Nanobody substitutions against cellular retinoic acid-binding protein 1

Target, cellular retinoic acid-binding protein 1: MERKIPDFAGTWEMKSSENFEELLKKLGVNVMLRMIAVKAASKPLVEITQDGETLSIKTSTTVRTTHINFTVGQEFNEATVDGRPCTSFPRWETDSKISCEQTLQKGEGPKTSWTREITNDGKLILTMGADDVICTRVYERQ

Starting nanobody, numbered sequentially along the chain: QVQLQESGGGLVQAGGSLRLSCAASGSIYEILGAGWYRQAPGKQREFVAISLLDLTKYAGSVKGRFTISRDNAKNTVYLQMNSLEPEDTAVYYCNVFIGGQDYWGQGTQVTVSA

The two are predicted to dock like this:
Amino acid sequence: MERKIPDFAGTWEMKSSENFEELLKKLGVNVMLRMIAVKAASKPLVEITQDGETLSIKTSTTVRTTHINFTVGQEFNEATVDGRPCTSFPRWETDSKISCEQTLQKGEGPKTSWTREITNDGKLILTMGADDVICTRVYERQ
Amino acid sequence: QVQLQESGGGLVQAGGSLRLSCAASGSIYEILGAGWYRQAPGKQREFVAISLLDLTKYAGSVKGRFTISRDNAKNTVYLQMNSLEPEDTAVYYCNVFIGGQDYWGQGTQVTVSA
């Protein structure tokens, strides 16, 4: 069967975020830092460019930009949501969903992962996991 | 093993300024979050300033006078303290969150004379 590659490209605005504080707590982030993270007036803007199975994802706030580049099926280096260097392995879980397992480059900690999925109604869903804790963020195209 | 080196404390007259530094060594990670806390004699340690990524928060008593900042290339966090008052006299402790863990400095004395 030939894979149909969903269209992730575009500029995406976050519309909801669920369970982010619990994710940070699972990752050992202290309560003072979690209070800041929860109170941030955070509507990150996500810009995705795409060439086939290769994605460039740029996440911007007013004072910070992060940027990852990867090809599905190939390992790449990034940081976990709590800032620890990891090796990420993205793969197609379904025709519309990329699942990514992460391996810490040093040390031990909760098992982290993420997924990025395009829904039938054209939304982008990001999940971020730490062991059994899952944070879900929903984005809409601008 | 992460080690923190605090510096910049000392004696200053009221109205003066000091800049505290806290340098983290022994980690391949960048500082994700950092904070400054202080403890005056006979009192509990209290929050002064905290930074997470691009976000900051200050205690009300120092807002507008103190500024937290970071130099990620040097894995160093700073506290610029302006318009110092005698009530700012305390031991100041840095806290950094790096590599998934919190680390605390040993403290640096700041004394503000009238």
């Amino acid at each position: 069967m030939e894979r149909k590659i969903p269209d992730f490209a575009g500029t995406w605005e976050m519309k909801s975020s669920e369970n982010f504080e619990e994710l940070l707590k699972k990752l050992g982030v202290n309560v003072m830092l979690r209070m800041i993270a929860v109170k941030a007036a955070s509507k990150p803007l996500v810009e995705i460019t795409q060439d086939g199975e290769t994605l460039s994802i740029k996440t911007s706030t007013t004072v910070r930009t992060t940027h990852i580049n990867f090809t599905v099926g190939q390992e790449f280096n990034e940081a976990t949501v709590d800032g620890r260097p990891c090796t990420s392995f993205p793969r197609w879980e379904t025709d519309s969903k990329i699942s990514c397992e992460q391996t810490l480059q040093k040390g031990e900690g909760p098992k982290t992962s993420w997924t990025r999925e395009i829904t039938n109604d054209g939304k982008l869903i990001l999940t971020m996991g730490a062991d059994d804790v899952i944070c879900t963020r929903v984005y809409e195209r601008q | 093993q992460v080690q923190l080196q605090e510096s910049g404390g000392g004696l200053v007259q009221a109205g003066g300024s000091l800049r505290l530094s806290c340098a983290a060594s022994g980690s391949i990670y960048e500082i994700l979050g950092a904070g400054w806390y202080r403890q005056a004699p006979g009192k509990q340690r209290e929050f002064v300033a905290i930074s997470l990524l691009d976000l900051t928060k200050y205690a009300g008593s120092v807002k507008g006078r103190f500024t937290i900042s970071r130099d990620n290339a040097k894995n160093t966090v700073y506290l610029q303290m302006n318009s110092l008052e005698p009530e700012d006299t305390a031991v100041y402790y840095c806290n950094v969150f790096i590599g998934g863990q919190d680390y605390w400095g040993q403290g640096t004395q700041v004394t503000v004379s009238a």

All structures and binding effects below are model predictions, and none was measured in an experiment.

Variant 1. D54A seemed to diminish predicted affinity. D54, in CDR2, had only grazed target T61 and V63, yet with alanine there the model could not place the nanobody reliably. Such faint contacts did not explain the loss, and the starting design remained the baseline.

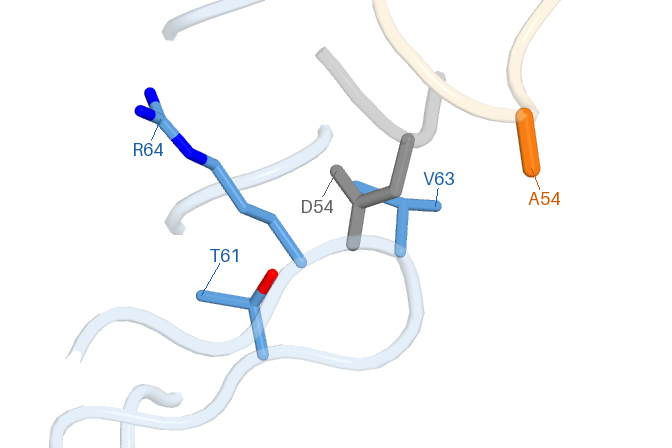
D54A near target T61, V63 and R64, with the old side chain gray, the new one orange and target residues blue. Dashes in these pictures mark polar contacts in a single prediction; some don't hold up in repeat predictions, and the text doesn't count them.

Variant 2. Y29R+A34D+G99N was expected to bind more weakly than the baseline. In CDR1, Y29 had rested against target R84 and P85 and hydrogen-bonded to the K106 backbone, while A34 had no steady contact. G99, in CDR3, had brushed target R84. No dependable pose emerged, and the loss could not be assigned to one substitution.

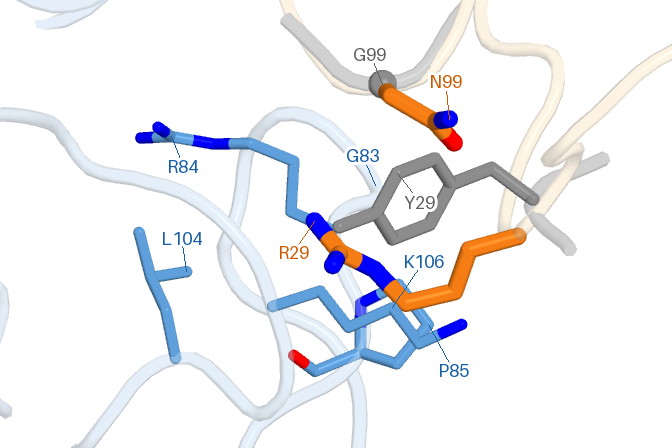
Y29R and G99N overlaid on the earlier pose, near target R84, P85 and K106.

Variant 3. When Y29R was modeled alone, the complex was destabilized and its geometry became uncertain. Arginine replaced a flat ring with a flexible, positive side chain, plausibly a poor neighbor for target R84 and K106.

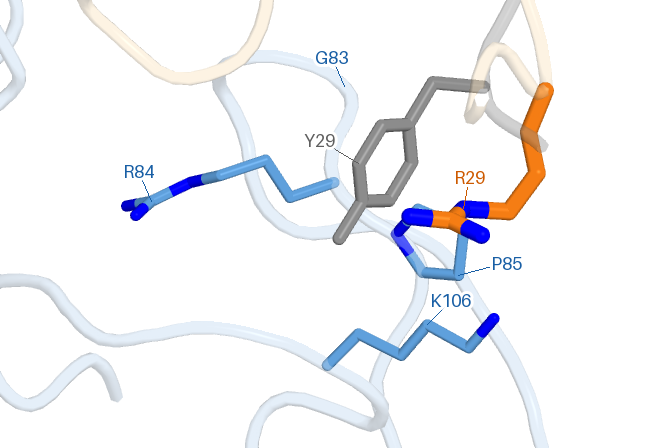
Y29R overlaid on the earlier pose, near target R84, P85 and K106.

Variant 4. The predicted effect of Y29I was weaker binding, again without a settled pose. Isoleucine added no charge, so repulsion could not account for both losses at this position. The site more likely favored tyrosine's ring and hydroxyl, which both replacements lacked.

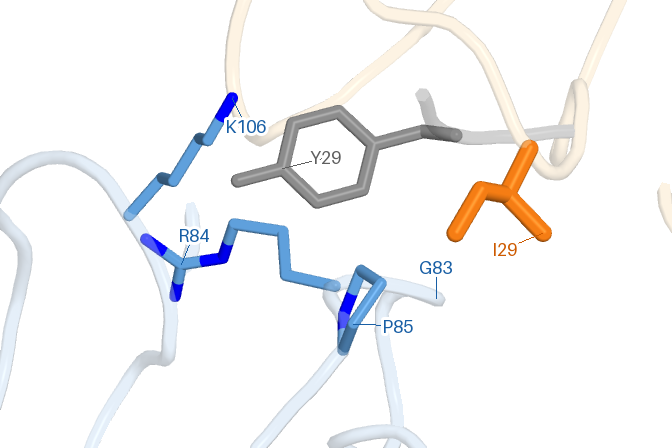
Y29I overlaid on the earlier pose, near target R84, P85 and K106.

Variant 5. For K57F+D102M, the computed verdict was a loss. K57 in CDR2 had leaned on target I36, and D102 in CDR3 had touched and hydrogen-bonded to target N30. Methionine is a poor substitute for that polar partner, but the pose was unreliable and either substitution could have been responsible.

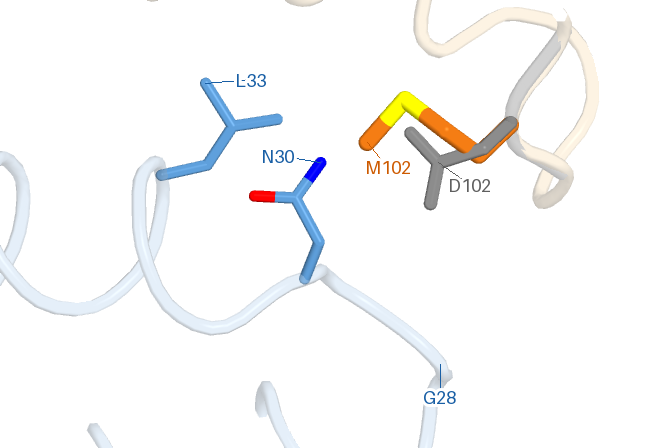
D102M overlaid on the earlier pose, near target G28, N30 and L33.

Variant 6. Following L52T, the nanobody was predicted to bind less tightly, and its placement was unclear. L52 in CDR2 had lain against L33 and A37 on a target helix. Threonine, shorter and more polar, probably covered that hydrophobic surface poorly.

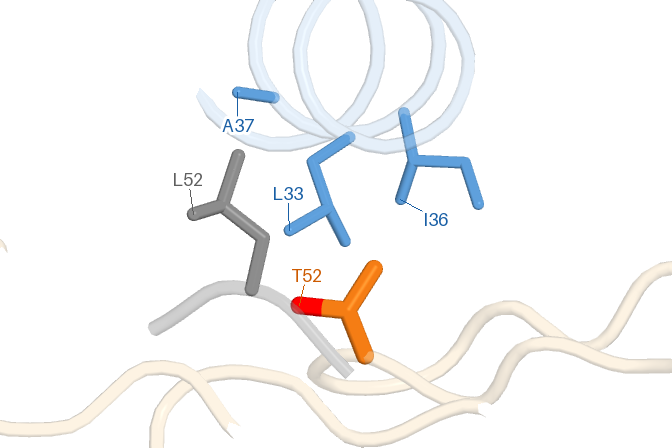
L52T near target L33, I36 and A37.

Variant 7. L32W seemed to enhance predicted affinity and became the baseline. This CDR1 leucine had contacted only target D82. Tryptophan kept that contact, reached target V29 and hydrogen-bonded to the D82 backbone. The pose also shifted, bringing binder L52 against target I36 and binder L55 against target V63. The large indole, with its NH donor, apparently suited a site that mixed nonpolar surface with exposed backbone.

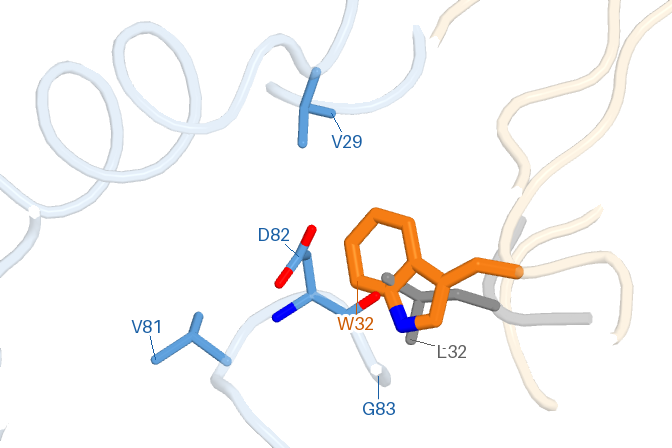
L32W near target V29, V81, D82 and G83.

Variant 8. The F97L variant was expected to bind far more weakly than the baseline, and it gave no trustworthy pose. F97 in CDR3 had covered target G28, V29 and L33. Since leucine is also hydrophobic, the loss suggested a need for a broad aromatic face, which can lie close against a glycine.

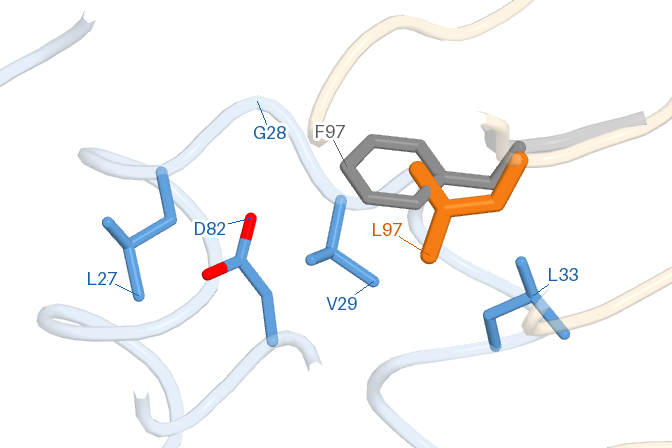
F97L overlaid on the earlier pose, near target G28, V29 and L33.

Variant 9. When S51V+F97Y was modeled, the complex was stabilized, and both substitutions were carried forward. Y97 kept the ring's contacts, added one with target D82, and hydrogen-bonded to D82 and the target L27 backbone. CDR2 position 51 only skimmed target L33 before and after. The new hydroxyl was the likelier source of the gain, though it was not tested alone.

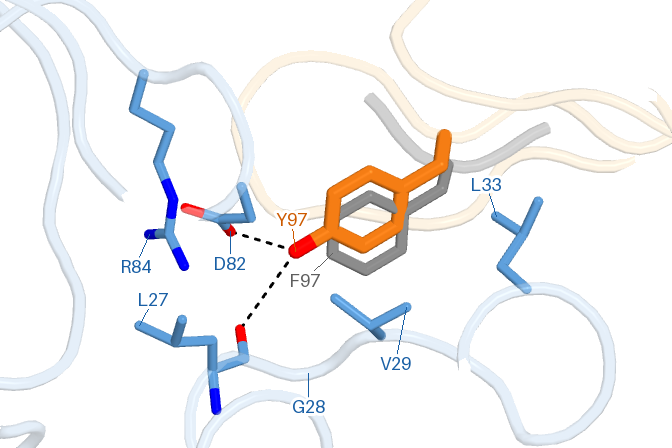
F97Y near target L27, G28, V29, L33 and D82.

Variant 10. The predicted effect of L53G+L55A was stronger binding, and this CDR2 pair entered the baseline. Position 53 gave up target R64 for a faint touch on V63. Position 55 kept target I36 but lost A40 and V63, and binder I50 left target L33. Lost contacts did not explain a gain, although smaller residues may have let the loop settle more comfortably.

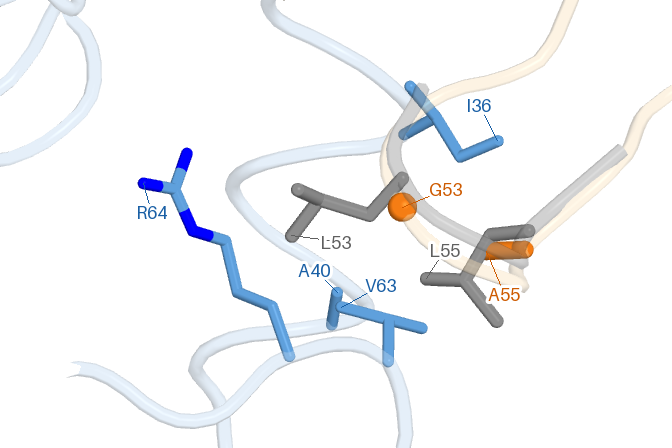
L53G and L55A near target I36, A40, V63 and R64.

Variant 11. For L52M+A55V, the computed verdict was about neutral, so the baseline stood. M52 added target L33, V63 and R64 to the existing I36 and A37 contacts, and V55 added T62 and V63 to I36. Binder W32 also gained contact with target R64 and hydrogen bonds to R64 and the V81 backbone. The loop tolerated these larger nonpolar residues, but the wider footprint brought no clear benefit.

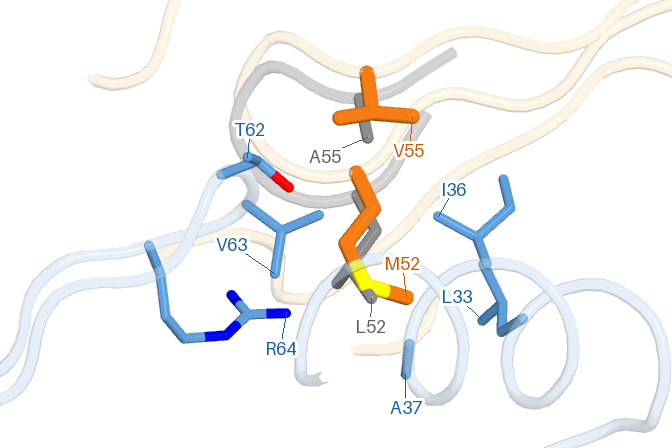
L52M and A55V near target L33, I36, A37, T62, V63 and R64.

Variant 12. Following I50L+G100S+D102Y, the nanobody was predicted to bind far less tightly. L50 in CDR2 added target L33 to its M32 and I36 contacts. In CDR3, S100 hydrogen-bonded to target D82 and R84, which glycine had hardly reached. Y102 touched target N30 and L33, exchanging aspartate's hydrogen bond to N30 for one to its backbone. These richer contacts did not explain the drop, though losing glycine's flexibility or aspartate's charge may have contributed.

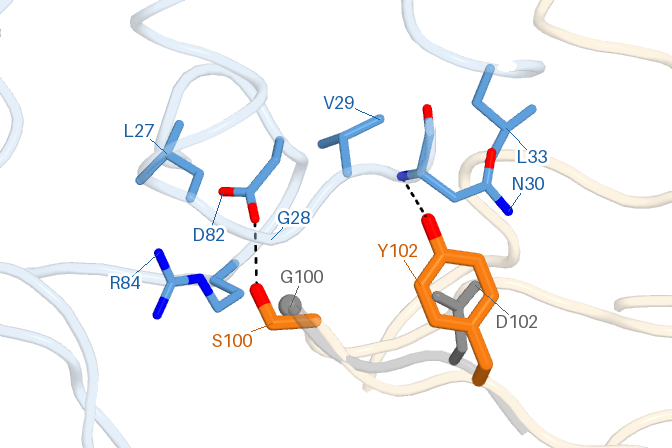
G100S and D102Y near target N30, L33, D82 and R84.

Variant 13. D54A+N95D+G99E seemed to enhance predicted affinity, and all three joined the baseline. A54 stayed against target V63 and formed a backbone-to-backbone hydrogen bond with it. In CDR3, E99 reached target P85, while position 95 still only grazed target N30. In CDR1, S27 gained a hydrogen bond to target K106 and E30 a salt bridge to target R64. Glutamate may have suited the basic surroundings of target R84, but no substitution was isolated. D54A had been unfavorable alone in the starting design, so either its context had changed or its partners outweighed it.

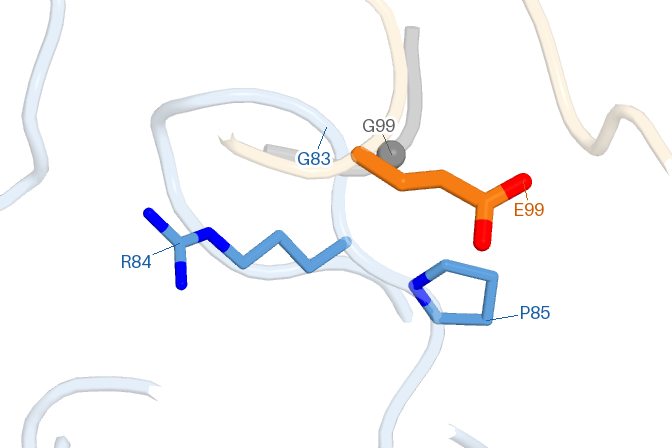
G99E near target G83, R84 and P85.

Variant 14. The W32Y+Y97F+E99G variant was expected to bind more weakly than the baseline. Y32 kept target V29 and D82 but lost L33, G83 and tryptophan's hydrogen bond to the V81 backbone. F97 lost target D82, and G99 lost target P85. The polar links from binder S27 and E30 also disappeared, although binder Y29 regained target R84 and the K106 backbone. The result fitted a role for the indole, hydroxyl and glutamate without separating them.

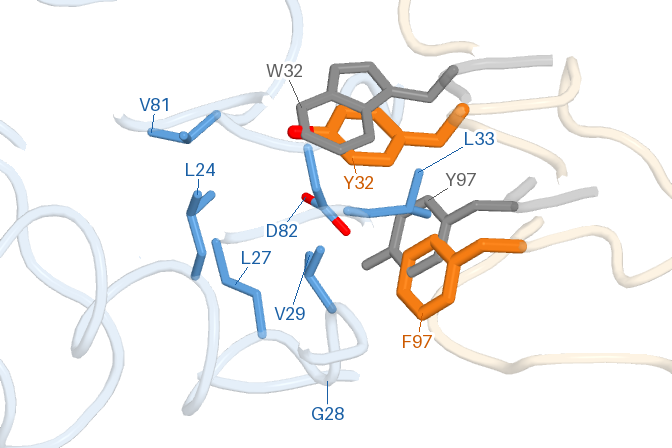
W32Y and Y97F near target V29, L33, V81 and D82.

Variant 15. When I50V+A55P+G100R was modeled, the complex was greatly destabilized and had no reliable geometry. I50 had contacted target M32, A55 had met target I36 and V63, and G100 had sat loosely by target L27, D82 and R84. Valine's shorter reach, proline's backbone constraint and arginine's bulk and charge beside R84 were all possible causes.

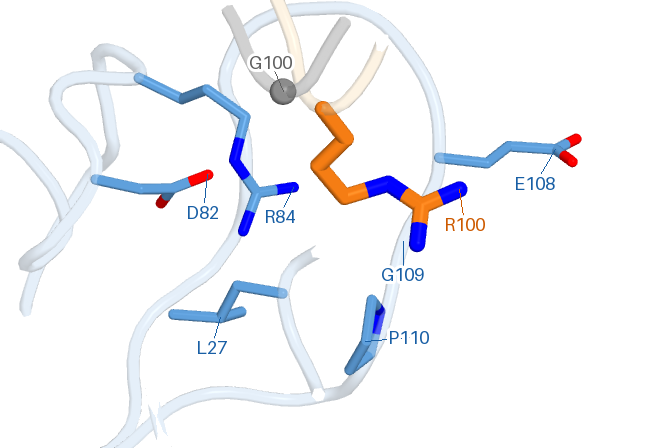
G100R near target L27, D82 and R84.

Variant 16. The predicted effect of S27F+I50R+A55T was much weaker binding, with the pose unresolved. Phenylalanine could not keep serine's hydrogen bond to target K106. Arginine put a charge where isoleucine had met target M32, and threonine brought a hydroxyl toward target I36 and V63. Any of these mismatches could have mattered.

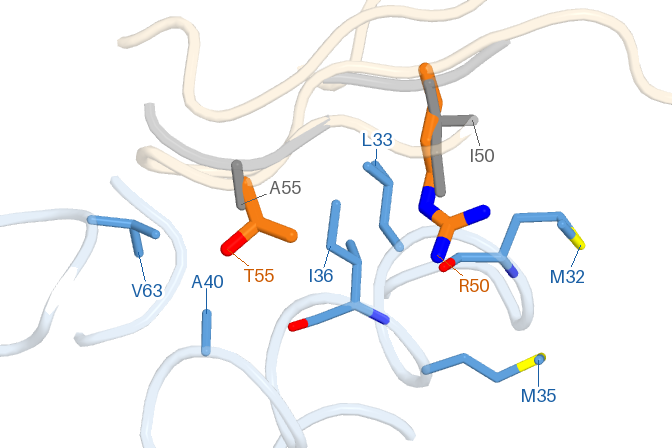
I50R and A55T overlaid on the earlier pose, near target M32, I36 and V63.

The best design was variant 13, which carried L32W+S51V+L53G+D54A+L55A+N95D+F97Y+G99E. It was predicted to bind far better than the starting nanobody, with a confidently modeled interface.

Final sequence: QVQLQESGGGLVQAGGSLRLSCAASGSIYEIWGAGWYRQAPGKQREFVAIVLGAATKYAGSVKGRFTISRDNAKNTVYLQMNSLEPEDTAVYYCDVYIEGQDYWGQGTQVTVSA

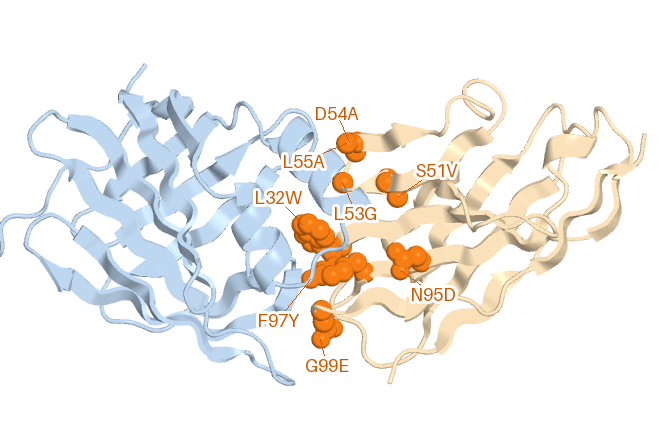
The final complex, with the target pale blue, the binder pale orange and side chains that differ from the start as orange spheres.

Against this target, the predictions favored aromatic residues at three binder positions. W32 and Y97 both spanned target V29, L33 and D82, each pairing a broad ring with a hydrogen-bond donor. Y29 ended up against target A79 and P85. The target's hydrophobic helix favored nonpolar partners, with binder F47 and I50 on M32 and binder L52 on I36 and A37. Small residues at binder positions 53 to 55 suited the approach to target V63. Polar links completed the interface, from binder S27, E30 and D102 to target K106, R64 and N30, respectively, with binder E99 beside target P85.

The predictions argued against arginine or isoleucine at binder position 29, leucine at 97 and threonine at 52. Replacing binder I50, G100 or D102 also accompanied losses, though only in combinations, so those cautions were less certain. Additional contacts alone were a poor guide to predicted affinity.